Our target is the bleomycin resistance protein, with this sequence: MTFLAATPALPVRDVARAVAFYRERLGFESPHVDPGFAVMRRDRVEIHLWEANNPSCPGAEPFLAGSASCRVRVTGLPQLYAEFQAQGVVHPNGALAGRPWGVDDFTILDIDGNAIGFDAPTGADS

Our starting binder is an antibody Fv: VH: QVQLVQSGAEVKKPGASVKVSCKASGYTRNILYIHWVRQAPGQGLEWMGRILVASGRTKYAPRLQDRVTMTRDTSTSTVYMELSSLRSEDTAVYYCARLHLDEPDYWGQGTTVTVSS VL: DVVMTQSPLSLPVTLGQPASISCKSSQSLQSSGGYTFLNWFQQRPGQSPRRLIYWASDRDSGVPDRFSGSGSGTDFTLKISRVEAEDVGVYYCMQGLYDPYTFGQGTRLEIK

Here is the predicted structure of the unmutated complex.
């Protein structure tokens, strides 16, 4: 048995609204949408969205929407940063910067406040 | 603050192809998707598809997916829509547009394509 | 595909009087959080379309407050409280929840 990948699952208040945000602001497409769940895909990256505050979901925590984070390794990090700056989604404290552990990164907030970090090795994109 | 400027009118014969351009100017980095919408004379609007400008990834209306191709050139901030195997019912004004769920839209001026024998 | 049905298709109106346009969708456009994926567009004679309303009821920037949208689920209405000469044109509803995006047939508003 071999582990192949991990897929982030991010809690949102309204899946259809979040799908639209990920498409319109973050350039994702959705190959699968259900009332309380969606698959979002851009290039080889897949993120799942699930409805945290859905009253028809037993055991749903009413304040979980926006509570999660993930990180995505990308190429073309400076160009992606410029793209997301233009969309107004960059985290107030998440501007593009170098880190002591050898990556450059920046962070965005989705519509519900989930944080998505994007990184690349320092100098990989010049 | 975005302007979308399309290429000029085209007259084509049935069976030919047409390629319409849409050039974005102004603050173009906030444009992720360009949509194409067409309007036959005296008819309503038909969504044809969209292109993600950054990667060139497309989503086409199923009715047109076998005949439509959308491409982009990021160095010139230009997207293209090509429709092949033209028929008389493809006579229409073709619009490019930047559409958002909750921000103002921008539309090109439209490109008239006439398909006649 | 989601079918969007408008009525009336032709709407002659006296200047200064109200106008009302109906749009029905073949499927619900409402999300579980209460957002409704319904847009209204205006196309003046010889011009490109322009969006007036998103989320069924929210006006875009620069749209006069005489335009209002309402409805949820499958039944929607665009109202103009007092028709002005510049309101002449064709009005379209559009759903943006499902691919392909689909438009109603259009309602031609004319001054009589």
């Amino acid at each position: 048995m071999t582990f192949l990948a991990a897929t982030p699952a991010l809690p949102v208040r309204d899946v259809a609204r979040a799908v639209a945000f990920y498409r319109e602001r973050l350039g994702f497409e959705s190959p699968h949408v259900d009332p309380g769940f969606a698959v979002m895909r851009r290039d080889r990256v897949e993120i799942h969205l699930w409805e945290a505050n859905n009253p028809s979901c037993p055991g749903a925590e009413p304040f979980l929407a926006g509570s999660a984070s993930c990180r995505v390794r990308v190429t073309g990090l400076p160009q992606l940063y410029a793209e997301f700056q233009a969309q107004g989604v960059v985290h107030p404290n998440g501007a593009l910067a170098g880190r002591p552990w050898g990556v450059d990164d920046f962070t965005i907030l989705d519509i519900d406040g989930n944080a998505i970090g994007f990184d690349a090795p320092t100098g990989a994109d010049s | 603050q975005v302007q979308l400027v399309q290429s000029g009118a085209e007259v084509k014969k049935p069976g030919a192809s047409v390629k319409v351009s849409c050039k974005a100017s102004g603050y173009t980095r906030n444009i992720l998707y360009i949509h194409w919408v067409r309007q036959a004379p005296g008819q309503g609007l038909e969504w044809m598809g969209r292109i993600l400008v950054a990667s060139g990834r497309t989503k086409y209306a199923p009715r047109l997916q076998d005949r439509v191709t959308m491409t982009r050139d990021t160095s010139t901030s230009t997207v293209y829509m090509e429709l092949s195997s033209l028929r008389s019912e493809d006579t229409a004004v073709y619009y490019c547009a930047r559409l958002h769920l909750d921000e103002p839209d921008y539309w090109g001026q439209g490109t008239t394509v006439t398909v006649s024998s | 595909d989601v079918v969007m049905t408008q009525s009336p298709l032709s709407l002659p109106v006296t200047l200064g009087q109200p106008a009302s346009i109906s749009c029905k969708s073949s499927q619900s456009l409402q999300s579980s959080g209460g957002y409704t994926f319904l847009n209204w567009f205006q196309q003046r004679p010889g011009q490109s379309p322009r969006r007036l309303i998103y989320w069924a009821s929210d006006r875009d920037s620069g749209v006069p407050d005489r335009f209002s949208g309402s409805g949820s689920g499958t039944d929607f209405t665009l109202k103009i409280s007092r028709v002005e000469a510049e309101d002449v044109g064709v009005y379209y509803c559009m759903q943006g929840l499902y691919d392909p995006y689909t438009f109603g047939q259009g309602t031609r508003l004319e001054i009589k």

The site we care about centres on a target helix running from about V15 to L26, where small side chains such as A16 and A20 sit among the charged R17, R23, E24 and R25. Around it lie loop residues such as D14 and E29, a strand carrying V33 and D34, and another helix carrying E83 and Q87. Binder residues always get a VH or VL label, and numbering is sequential along each chain.

Every structure and binding effect here is computed, and none is measured. Each step mutates the best design so far, which I'll call the parent.

We begin with VH D102->E in CDR-H3. The starting design has no reliable pose, so we can't say what the aspartate touches. Here is the call: predicted binding is up. The glutamate forms a salt bridge with target R17. Since the charge is unchanged, the likely benefit is the reach of an extra methylene. This variant becomes the parent.

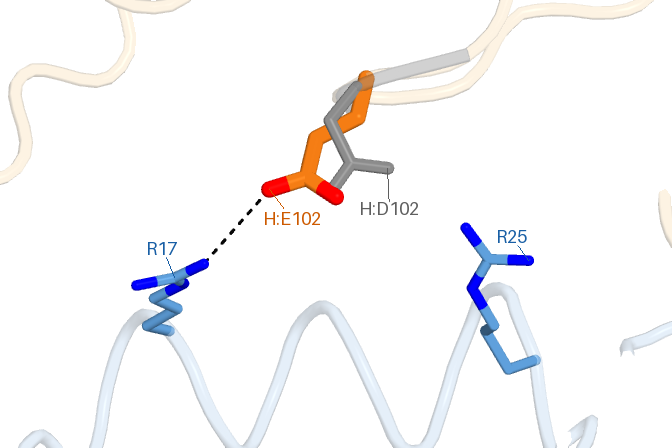
VH D102->E with target R17 and R25, the old side chain in gray, the new one in orange and the target residues in blue. Here and below, any dashes link polar atoms that lie close in one sampled model; the discussion ignores those that don't recur across predictions.

Next is VL Y101->K in CDR-L3, where the tyrosine hydrogen-bonds to target R23. Adding this mutation should make predicted binding much weaker. The variant has no dependable pose, but lysine can't accept a hydrogen bond as the hydroxyl can, and its positive charge may repel the arginine. We keep the tyrosine.

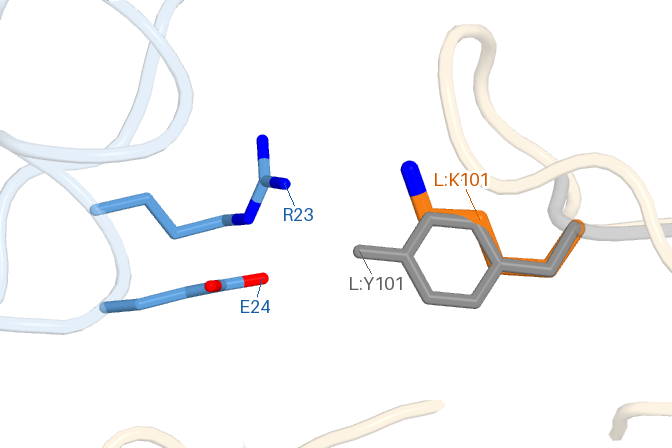
VL Y101->K laid onto the parent's pose, with target R23 and E24.

Now we pair VH R50->N with VL F37->W. The arginine, in CDR-H2, makes a salt bridge with target E29 and lies against target R23 despite their like charges. The phenylalanine, in CDR-L1, rests on target A16. With both mutations, the binder is predicted to bind far less avidly, and its placement becomes uncertain. Asparagine gives up the salt bridge, and tryptophan may be too bulky for its spot, but we can't divide the blame. Neither is kept.

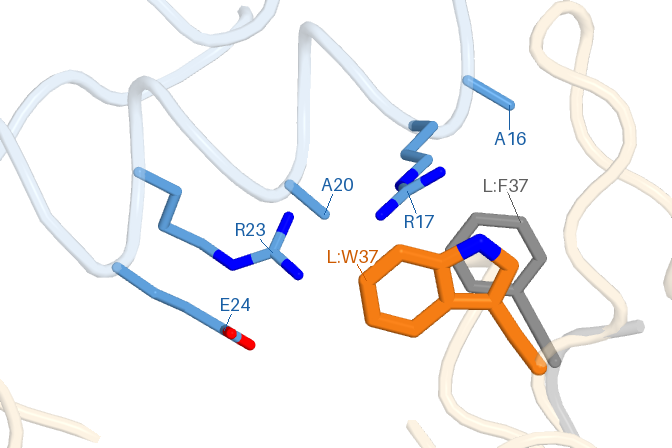
VL F37->W laid onto the parent's pose, with target A16, R17, A20, R23 and E24.

The following step combines VH R50->N with VH L32->K. Again the arginine that pairs with target E29 is replaced, along with a CDR-H1 leucine nestled against target R25, L26, E83 and Q87. If the binder undergoes both, its complex is expected to form much less readily. No trustworthy pose emerges. Lysine may be unwelcome beside target R25, although the VH R50->N shared with the previous step could explain both results. The parent stands.

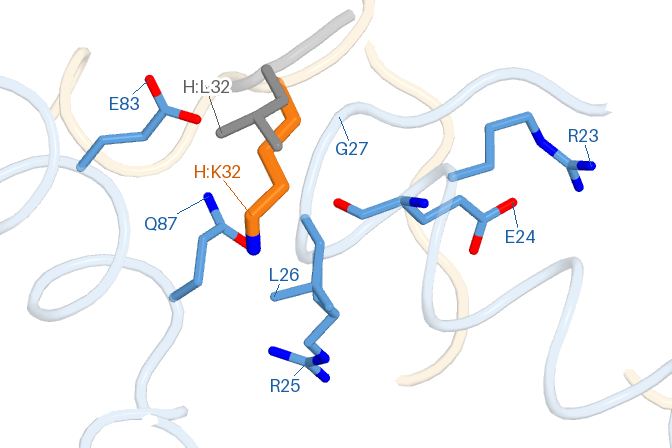
VH L32->K laid onto the parent's pose, with target R23 through G27, E83 and Q87.

Back in CDR-L3, consider VL Y101->R, replacing the tyrosine that hydrogen-bonds to target R23. If this mutation were made, binding would, by prediction, be badly compromised. We have no settled pose to inspect. Still, lysine and arginine fare alike here, which suggests that a positive charge near target R23, the loss of the phenol group, or both are costly. The tyrosine stays.

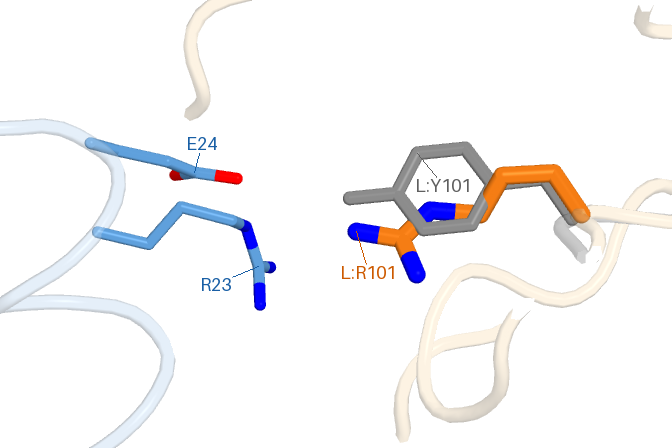
VL Y101->R laid onto the parent's pose, with target R23 and E24.

Let's talk about VL Y35->H together with VL W55->Y. The CDR-L1 tyrosine lies against target R17 and hydrogen-bonds to it, while the CDR-L2 tryptophan just grazes the same residue. The pair hurts predicted binding, and the new contacts can't be assigned. Both rings shrink, so the binder may cover target R17 less well, though neither mutation is tested alone. We set both aside.

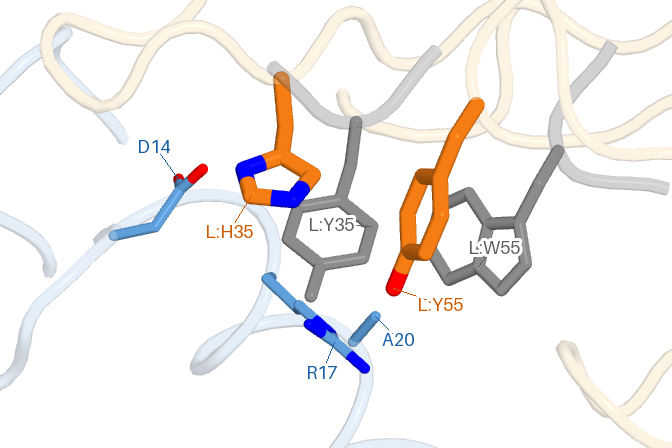
VL Y35->H and VL W55->Y with target D14, R17 and A20.

Now take VH L101->E in CDR-H3. The leucine leans on target A20 and E24, and its backbone hydrogen-bonds to that glutamate. The call for this one is that predicted binding is sharply down. The variant can't be placed reliably, but putting a carboxylate beside target E24 plausibly trades nonpolar contact for repulsion. The parent keeps its leucine.

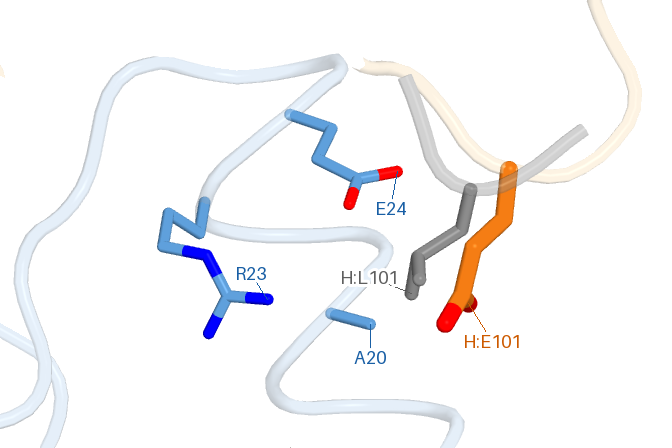
VH L101->E with target A20, R23 and E24.

Our next step makes VH H100->R in CDR-H3 and VL S31->L in CDR-L1. The histidine sits against target E24, and the serine hydrogen-bonds to target D14. Adding these mutations should make binding much tighter in the model.

The arginine lies along target E24 and R25 and hydrogen-bonds to target Q87 and the E24 backbone, apparently tolerating the like charge of R25. The leucine settles against target V15, A16, V33 and D34, with a backbone-to-backbone hydrogen bond to target G36. Neighbours adjust too: VL S32 takes over the bond to target D14, VH L32 trades target L26 for E24, VH Y33 lets go of target R23 and F28, and VH R57 comes near the like-charged target R42. Longer polar reach and better cover of a nonpolar patch could each contribute, and we can't separate them. Both go into the new parent.

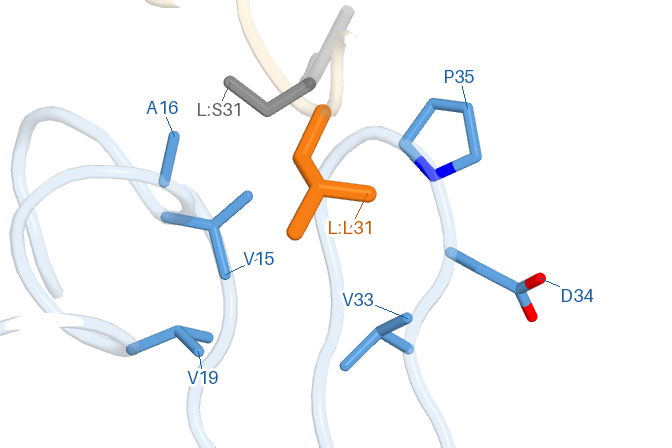
VL S31->L, with the old binder laid onto the new pose, beside target V15, A16, V19, V33, D34 and P35.

We move to VH L52->N in CDR-H2, where the leucine only brushes target G27 and R42. With this mutation, the prediction goes, the binder may well bind more avidly. The asparagine makes only glancing contact with target G27, while VH L32 loses touch with target E24 and VH Y33 with target G27. These contacts don't explain the gain, though a polar residue may suit a position with so little to bury. We carry it forward.

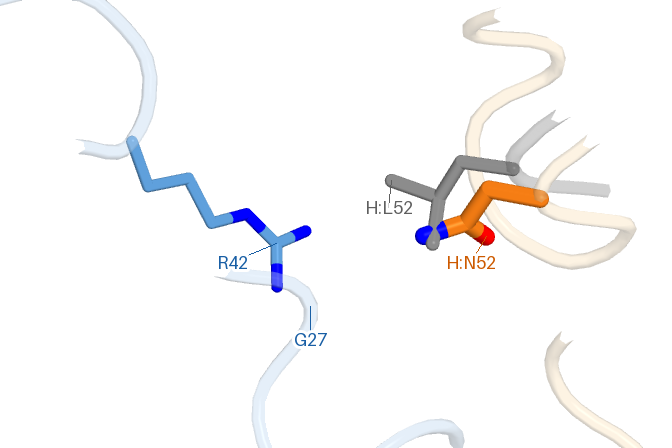
VH L52->N with target G27 and R42.

Then comes VH L101->R. In this parent the leucine still rests on target E24 and bonds to it through the backbone. If the binder undergoes this mutation, the modelled complex forms far less readily. Yet the arginine keeps the backbone bond and adds a salt bridge with target E24. Since both charges fare badly here, the likely requirement is leucine's compact nonpolar fit, which an ion pair doesn't replace. Leucine remains.

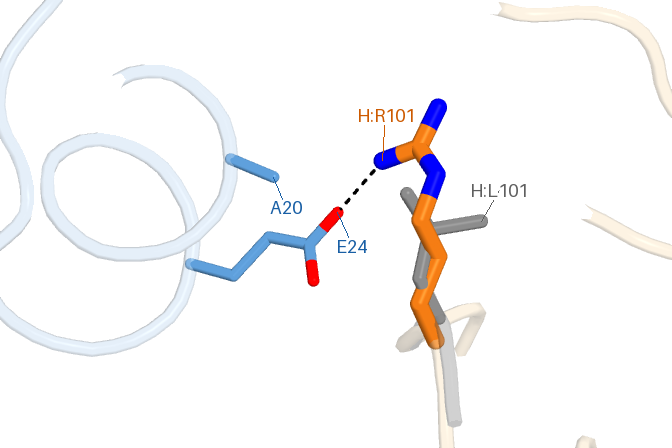
VH L101->R with target A20 and E24.

One position over, we try VH R100->E, replacing the arginine that spans target E24, R25 and Q87. If this were made, computed binding would probably be compromised. The glutamate gains a salt bridge with target R25, and VH L32 regains contact with target E24. But the hydrogen bonds to target Q87 and the E24 backbone disappear, and the new carboxylate sits near that of E24. Those costs seem to outweigh the bridge, and we keep the arginine.

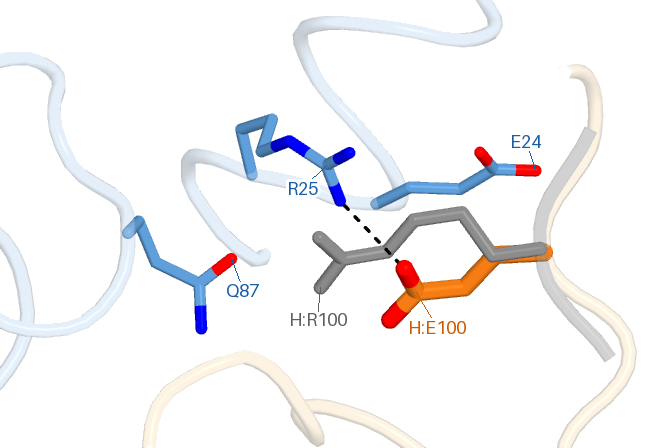
VH R100->E with target E24, R25 and Q87.

Let's turn to VL S32->E, at the CDR-L1 serine that hydrogen-bonds to target D14. It hurts predicted binding a great deal. The glutamate leaves target D14, lies against target P35 and E51, and hydrogen-bonds to target N54, while VL F37 picks up target A20. Repulsion from target E51 and the lost serine bond probably cost more than these contacts return. The parent is unchanged.

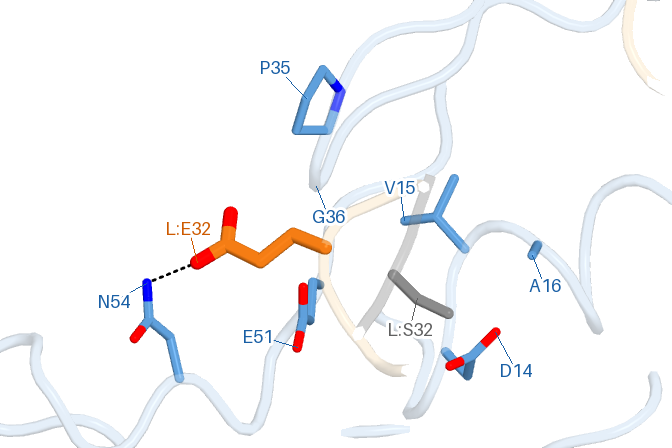
VL S32->E with target D14, P35, E51, N54 and nearby residues.

In CDR-L2 we try VL W55->I, where the tryptophan now covers target A16, R17 and A20. Here is the call: predicted binding is down steeply. The variant's placement is uncertain, but a small branched side chain probably can't span that stretch of helix as the broad indole does. The tryptophan stays.

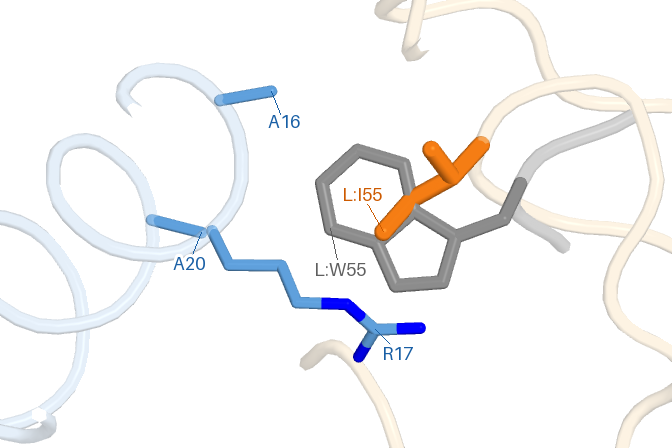
VL W55->I with target A16, R17 and A20.

Now consider VH R50->K with VL Y35->R. The arginine pairs with target E29, and the tyrosine lies across target D14 and R17. Adding these mutations is expected to make binding weaker. The lysine preserves the salt bridge, and VH Y33 regains target G27. The new VL arginine bridges to target D14 and touches target A16 and R17, bringing positive charges together. That repulsion or the lost ring may be responsible, but the lysine could contribute too. Neither is adopted.

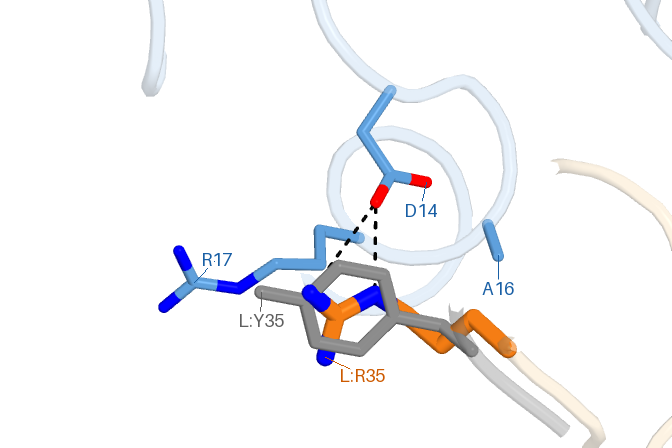
VL Y35->R with target D14, A16 and R17.

The best design overall carries VH L52->N, VH H100->R, VH D102->E and VL S31->L. It is predicted to bind far better than the start, and its interface is modelled with confidence. Here is its sequence: VH: QVQLVQSGAEVKKPGASVKVSCKASGYTRNILYIHWVRQAPGQGLEWMGRINVASGRTKYAPRLQDRVTMTRDTSTSTVYMELSSLRSEDTAVYYCARLRLEEPDYWGQGTTVTVSS VL: DVVMTQSPLSLPVTLGQPASISCKSSQSLQLSGGYTFLNWFQQRPGQSPRRLIYWASDRDSGVPDRFSGSGSGTDFTLKISRVEAEDVGVYYCMQGLYDPYTFGQGTRLEIK

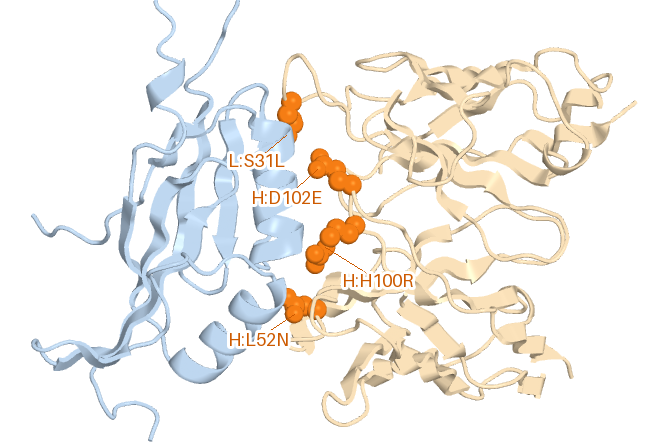
The whole final complex, with the target in pale blue, the binder in pale orange and the side chains that differ from the start as orange spheres.

So what does this target want? In CDR-H3, the predictions favor a nonpolar VH L101 against target E24, flanked by long polar side chains: VH R100 reaching target Q87, and VH E102 and E103 pairing with target R17 and R25. In CDR-H2, the preferred design keeps VH R50 opposite target E29 and has a polar VH N52 at the rim.

On the light chain, the predictions favor aromatic cover of the target helix by VL Y35, F37 and W55, a nonpolar VL L31 against target V15 and V33, and a small hydrogen-bond donor, VL S32, beside target D14. Of those, only VL W55 and S32 are tested alone. Tyrosine is also preferred at VL 101. The things to avoid are a positive charge there, either charge at VH 101, and glutamate at VH 100 or VL 32. In these models, a new salt bridge doesn't pay when it displaces a side chain that already fits.